# Designing a minibinder for a DUF393 protein

The target, a DUF393 domain-containing protein from Rhodospirillales: MPEQADRLTVFFDGQCPLCKREISFYQRCRGGDQIAWVDVADWHAHRQVAGLTKQAALARFHVRTTDGKLYNGGQAFAQLWMALPAFRPLGLLGKISAIAWLLDKAYDRFLVLRPVIQRFFR

The starting binder, 82 residues long: QTINGVTVKIVDKYFDEDDDADYYVFEVITKKGVRYYKAARVKDDGSATAYAQVGDNYVKITVVNGELTYEASDDYYDAYNQ

The two are predicted to dock like this:
């Protein structure tokens, strides 16, 4: 487990079918080889993720930057996008406070709809 | 072979008090250098199994008696639900 990784760390739920599709897409993008991809699905009551409970990691998307800061929701996506050259413009926009706030709200709405969307993909 | 050029190794083992069980943590590195980490519970017989989808690679990871093996898996599609 890369607690103090020298690369951006992405925590995702590997049992979530929609999440797996999104993560697989980003893994294939240029820059995906510079990221540590951590599947938290089998991480029951784990305390080994620095500053992050398993429950929190399963509830929201999280990204830890190389300076040790932990982001969740839309801000976590902005950090992921910064690390992928094709998505860097979106990541830069996501660092703006108003846009970061909007990304978080959009992500919150996605979380409400996720169970319905996943049923469609089954 | 789908696992040709893919490296899997055990990078950690820890005890989870809530589950009263040991877990292995595996590092999967694809030919393109994508790094993926997954934990698997150690069963009562001392074995552990994990399934990983990393980029275009599907890998079944097995540990028996501390011996790590891994292979391409056609069964990965079903693993994300159990």
């Amino acid at each position: 487990m890369p607690e103090q990784a020298d690369r951006l760390t992405v925590f995702f739920d590997g049992q979530c079918p929609l999440c797996k599709r999104e993560i697989s897409f980003y893994q294939r993008c240029r820059g995906g080889d510079q990221i540590a991809w951590v599947d938290v699905a089998d991480w029951h009551a784990h305390r080994q993720v620095a500053g992050l409970t398993k429950q929190a990691a399963l509830a929201r998307f999280h990204v830890r930057t190389t300076d040790g800061k932990l982001y969740n929701g839309g801000q976590a996506f902005a950090q992921l996008w910064m690390a992928l050259p094709a998505f860097r413009p979106l990541g830069l926009l996501g660092k703006i406070s108003a846009i970061a706030w909007l990304l978080d709200k959009a992500y919150d709405r996605f979380l409400v709809l996720r169970p319905v969307i996943q049923r469609f993909f089954r | 072979q789908t696992i040709n050029g893919v490296t899997v190794k055990i990078v950690d083992k820890y005890f989870d008090e809530d589950d009263d069980a040991d877990y292995y943590v595996f590092e999967v590195i694809t030919k393109k250098g994508v790094r993926y980490y997954k934990a698997a519970r150690v069963k009562d017989d001392g074995s552990a199994t994990a399934y990983a989808q990393v980029g275009d690679n599907y890998v079944k990871i097995t540990v028996v008696n501390g011996e790590l093996t891994y292979e391409a898996s056609d069964d990965y599609y079903d693993a994300y639900n159990q």

The site centers on the target's strand from Ala36 to Asp39. Around it lie the target's N-terminus, a loop running from Asp42 to Arg47, and a helical face bearing Lys20, Ser24, Gln27 and Arg28. The binder's third strand pairs with the target's strand, with binder Arg35 and Tyr37 supplying backbone hydrogen bonds.

All structures and binding changes here are computed, with none measured. Each design mutates the template, meaning the best binder so far, and mutations always name binder residues.

## The paired strand and its neighbors

Predicted affinity after Tyr37→Met + Lys38→Arg + Ala39→Arg stands far below the template's. In the template, binder Tyr37 rests against target Pro2, Ala36 and Val38, while binder Lys38 forms salt bridges with target Asp39 and Asp42. The mutant cannot be placed reliably on the target. Losing the ring or crowding the strand could be responsible, but the mutations cannot be judged separately.

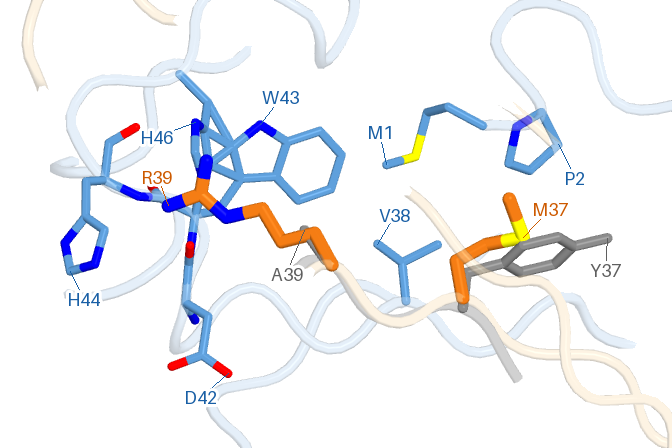
Tyr37→Met and Ala39→Arg laid onto the template's pose near target Pro2, Val38 and Asp42, with old side chains gray, new ones orange and target residues blue. The close-ups each come from a single predicted structure, whose polar contacts are dashed; the text goes by what most predictions agree on, which may be fewer bonds.

As a result of Asp18→Glu + Val25→Glu + Tyr36→Met, predicted affinity increases. Binder Glu18, a carbon longer than aspartate, reaches target His46 and hydrogen-bonds to it. Binder Glu25 keeps valine's contact with target Met1 and adds a salt bridge to target Arg47. Binder Met36 gives up tyrosine's contacts with target Phe12 and Asp39, only grazing the target. The new polar links plausibly outweigh the losses, though no mutation is tested alone. This design becomes the template.

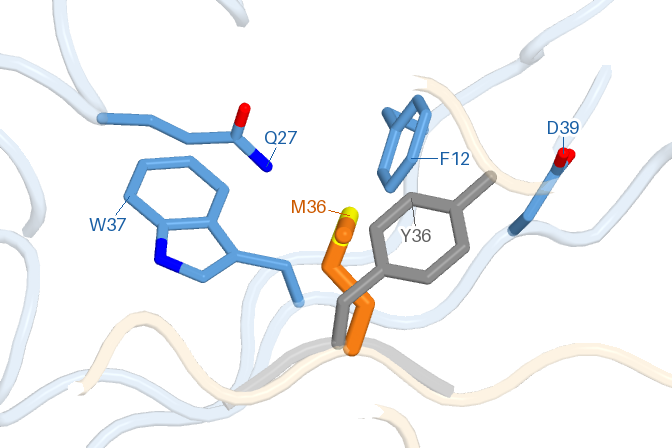
Tyr36→Met among target Phe12, Gln27, Trp37 and Asp39.

The Tyr14→Trp + Tyr58→Glu + Tyr76→Leu form is predicted to grip the target far less tightly. Binder Tyr14 hydrogen-bonds to target His44 and Arg47 in the template, and binder Tyr76 to target Lys20, which binder Tyr58 just brushes. The mutant has no dependable modelled complex, perhaps because those hydroxyl groups are gone.

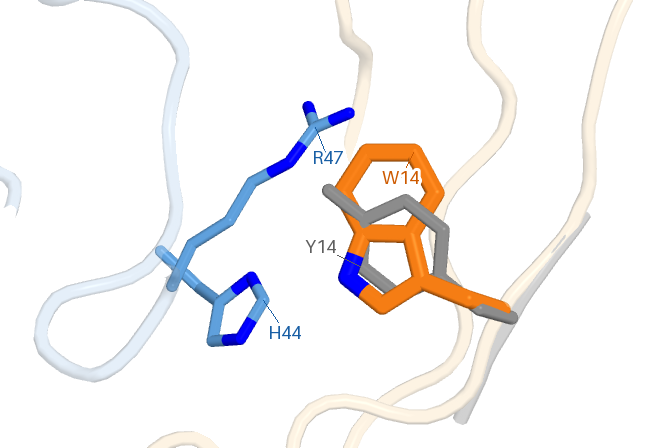
Tyr14→Trp laid onto the template's pose beside target His44 and Arg47.

Against the template, Arg35→Ile + Lys38→Arg computes as strongly negative for binding. Removing binder Arg35 might seem helpful, since it sits near the like charge of target Arg7, and arginine at binder position 38 keeps the charge that faces target Asp39 and Asp42. Yet no trustworthy arrangement emerges, so charge alone does not explain the result.

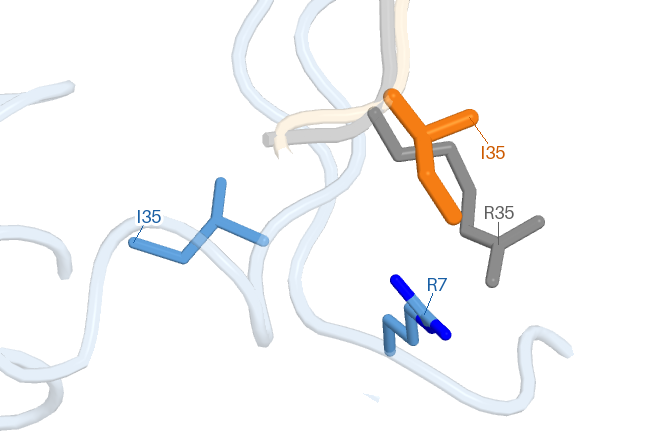
Arg35→Ile near target Arg7 and Ile35.

## The binder's first and second strands

Predicted affinity after Asp12→Lys + Thr30→Asn stands above the template's. Neither position holds a steady target contact in this comparison, before or after. Elsewhere, binder Met36 settles against target Phe12 and Trp37, and binder Gln53 hydrogen-bonds to target Ser24. The benefit may be indirect, or may reflect a positive charge replacing a negative one near target Glu3. Both mutations enter the template.

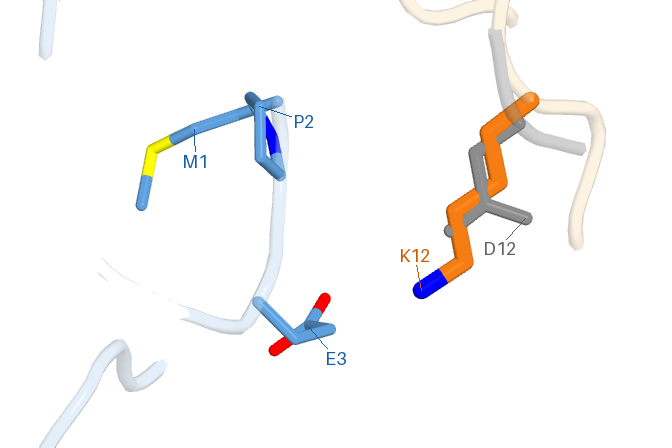
Asp12→Lys near target Met1, Pro2 and Glu3.

With Tyr23→Phe, predicted affinity holds about steady. Either ring lies against target His44, suggesting that the hydroxyl adds little. The template keeps tyrosine.

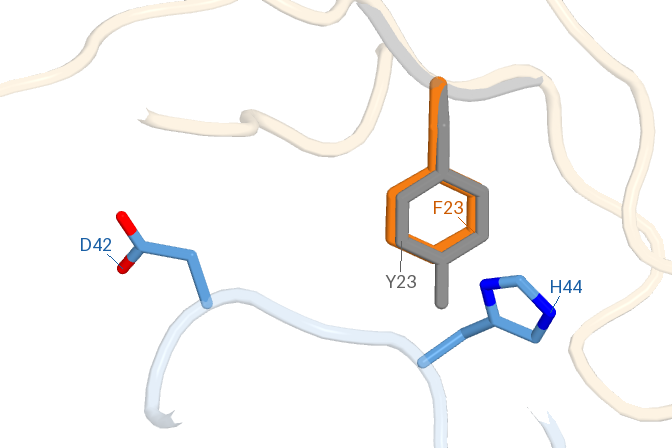
Tyr23→Phe beside target Asp42 and His44.

## The third strand and the binder's tail

The Arg35→Val + Lys38→His form grips the target much less tightly in the prediction. The binder's way of docking becomes uncertain. Histidine is shorter than lysine and mostly neutral, so it is probably a poor partner for target Asp39 and Asp42, though the valine may also contribute.

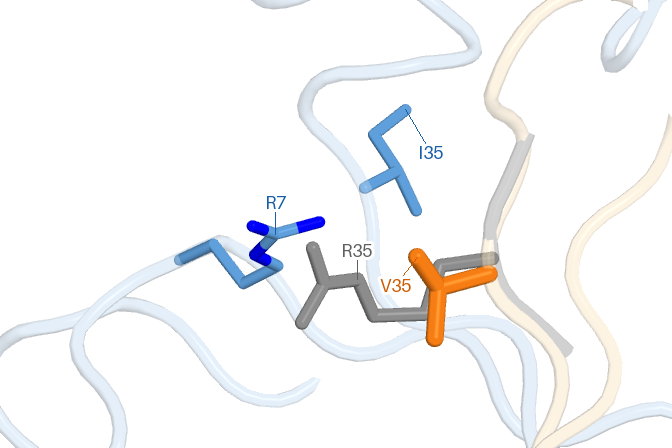
Arg35→Val near target Arg7 and Ile35.

Computed against the template, Asn81→Gly is essentially flat for binding. This position in the binder's tail has no lasting target contact with either residue, and asparagine stays.

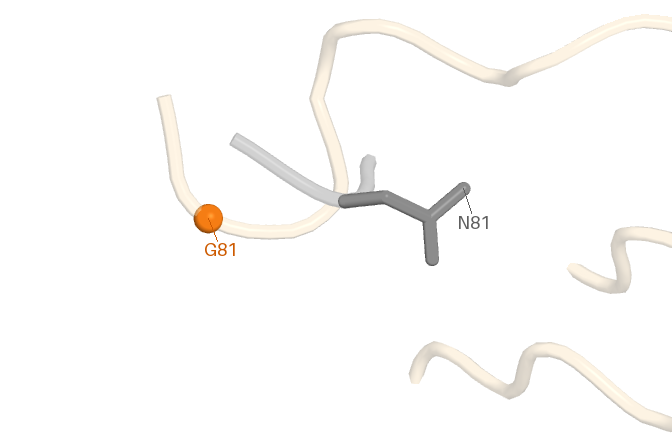
Asn81→Gly, with the old binder laid onto the new pose and no target residue close enough to draw.

Predicted affinity after Lys38→Thr stands far below the template's. This single mutation is enough to leave the complex without a reliable structure. Short, neutral threonine cannot reproduce lysine's salt bridges to target Asp39 and Asp42. Since the designs with arginine or histidine here also fare poorly, albeit with other mutations, lysine's reach and shape may matter alongside its charge.

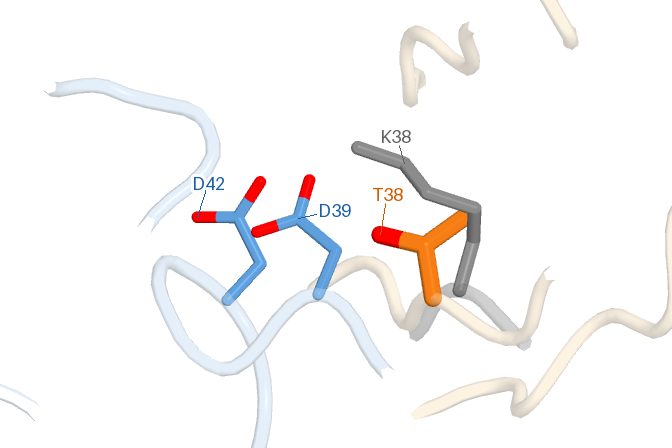
Lys38→Thr facing target Asp39 and Asp42.

## The target loop from Asp42 to Arg47

As a result of Ala39→Arg, predicted affinity falls sharply. Binder Arg39 keeps alanine's backbone hydrogen bond to target Asp42 and adds contact with target Trp43, but brings its positive charge close to target Arg47. Binder Tyr14 and Tyr23 also lose touch with target His44. Repulsion and crowding probably cost more than the added contacts supply.

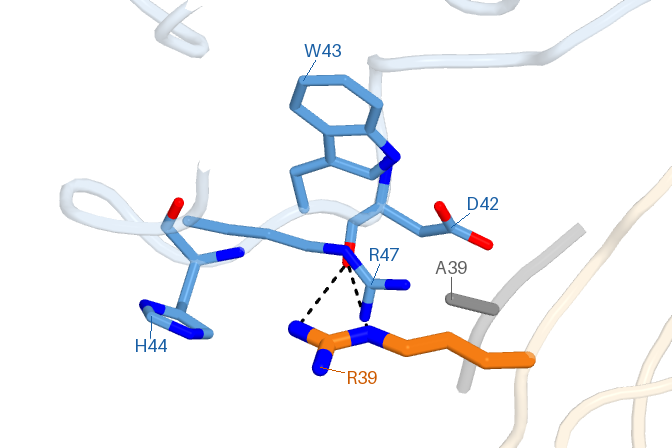
Ala39→Arg among target Asp42, Trp43, His44 and Arg47.

The Lys12→Arg + Asp16→Glu + Ala39→Lys form is predicted to hold the target far more weakly. No convincing complex is found. Lysine at binder position 39 again puts a long, positive side chain near target Arg47, and lengthening binder Asp16 may disturb its hydrogen bond to target His44. Their shares of the loss are unknown.

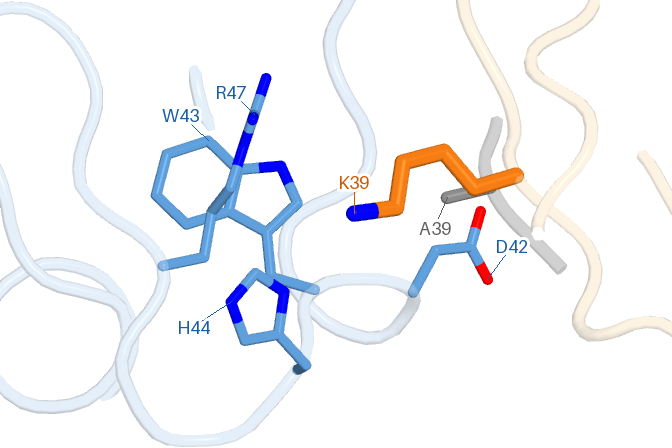
Ala39→Lys among target Asp42, Trp43, His44 and Arg47.

Relative to the template, the computed outcome of Asp19→Thr + Glu25→Arg + Gly33→Phe is strongly negative for binding. Binder Asp19 and Gly33 only skim the target, whereas binder Glu25 hydrogen-bonds to the backbone of target Met1 and pairs with target Arg47. Reversing that charge is a likely cause, but the mutant's placement is too uncertain to show it.

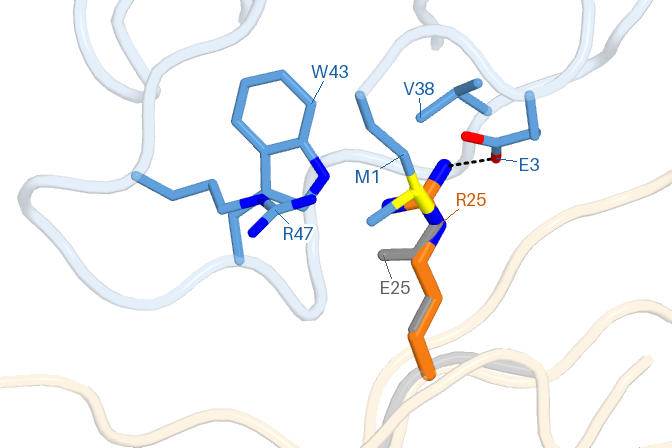
Glu25→Arg near target Met1, Glu3 and Arg47.

Predicted affinity after Ala39→Thr stands above the template's. Binder Thr39 preserves alanine's contacts with target Asp42 and gains a hydrogen bond to target Arg47. A small, neutral side chain with a hydroxyl apparently suits this spot, engaging the arginine that a positive side chain would repel. Thr39 joins the template.

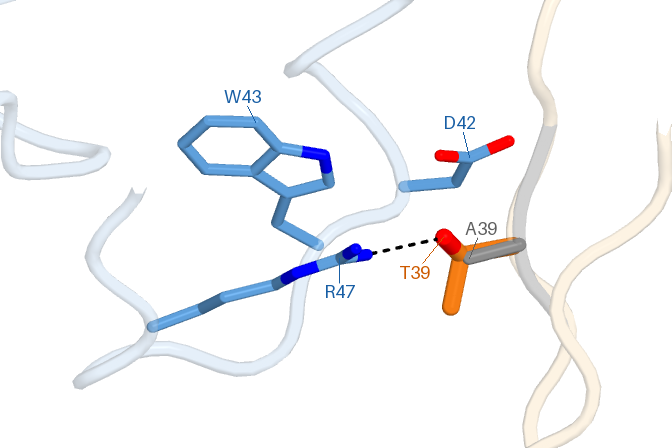
Ala39→Thr beside target Asp42, Trp43 and Arg47.

## The flanks of the strand pairing

Following Glu25→Gln + Val34→His, predicted affinity decreases steeply. Glutamine resembles glutamate in shape but cannot form a salt bridge with target Arg47. Histidine puts a larger ring where binder Val34 nestles against target Gln27 and Asp33. Either could explain why no clear binding mode remains.

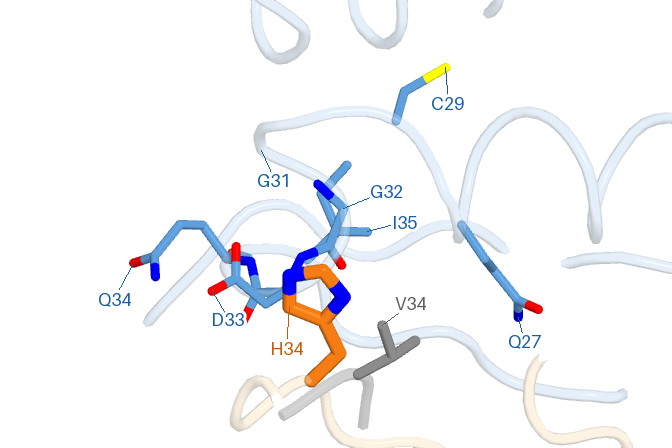
Val34→His laid onto the template's pose near target Gln27, Asp33 and Ile35.

The Arg35→Tyr form is modelled as gripping the target much less tightly. Binder Tyr35 retains the backbone pairing with target Trp37 and leans on target Arg7 without the like-charge conflict. However, a salt bridge that binder Lys12 makes with target Glu3 in the current template disappears. These contacts do not readily account for so large a drop.

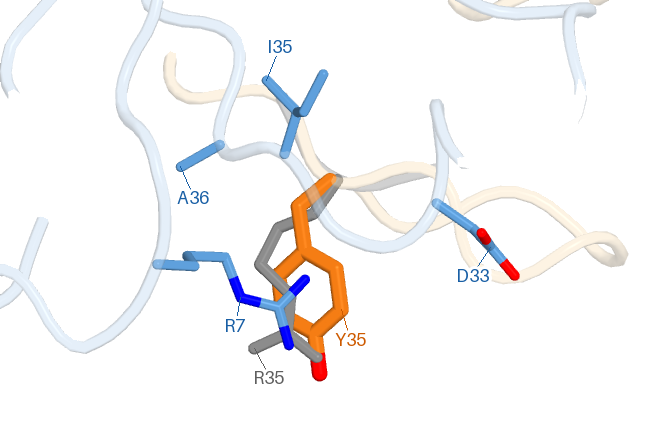
Arg35→Tyr near target Arg7, Asp33, Ile35 and Ala36.

Compared with the template, Glu18→Asp + Glu25→Tyr + Met36→Arg computes as highly unfavorable for binding. The mutations shorten the side chain that reaches target His46, remove the acidic partner of target Arg47, and put a charge against target Phe12 and Trp37. Any of these might matter, and the mutant yields no credible structure to distinguish them.

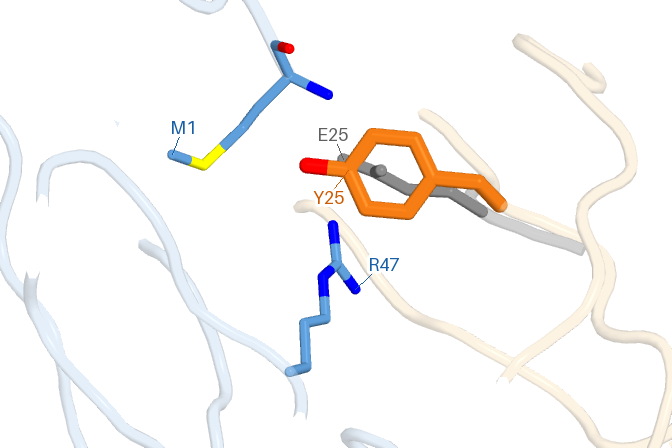
Glu25→Tyr laid onto the template's pose beside target Met1 and Arg47.

## What the target wants

The best design carries Asp12→Lys + Asp18→Glu + Val25→Glu + Thr30→Asn + Tyr36→Met + Ala39→Thr. It is predicted to bind far better than the starting binder, with a confidently modelled interface.

Its sequence: QTINGVTVKIVKKYFDEEDDADYYEFEVINKKGVRMYKTARVKDDGSATAYAQVGDNYVKITVVNGELTYEASDDYYDAYNQ

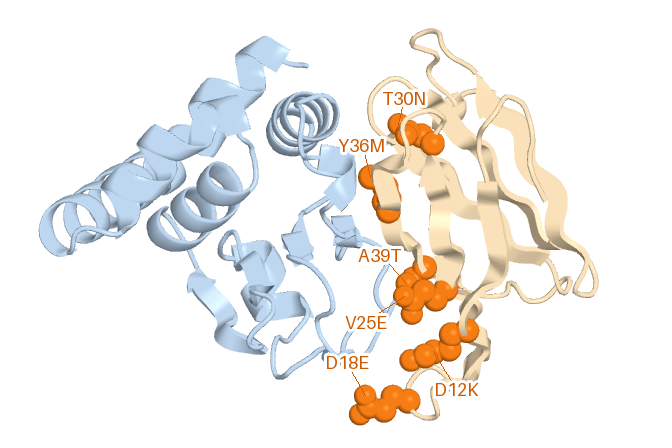
The whole final complex, with the target pale blue, the binder pale orange and side chains that differ from the start as orange spheres.

The predictions favor a binder whose third strand pairs with target Trp37 and Asp39. Along that strand, single mutations support keeping Arg35, keeping Lys38 opposite target Asp39 and Asp42, and placing small, polar Thr39 beside target Arg47. Binder Tyr37 and Met36 supply nonpolar contact, though neither is tested alone.

Around the target's loop, the favored design uses glutamate at binder positions 18 and 25 for target His46 and Arg47, choices supported only in combination. Target His44 meets hydrogen bonds from binder Tyr14 and Asp16, and a ring at binder position 23, where tyrosine and phenylalanine serve about equally. Binder Lys12 pairs with target Glu3, while binder Gln53, Gly55 and Asp56 make polar links to the helical face.

The predictions argue against long, positive side chains near target Arg47, against giving up binder Lys38 or Glu25, and against replacing binder Arg35 merely because it lies near a like charge.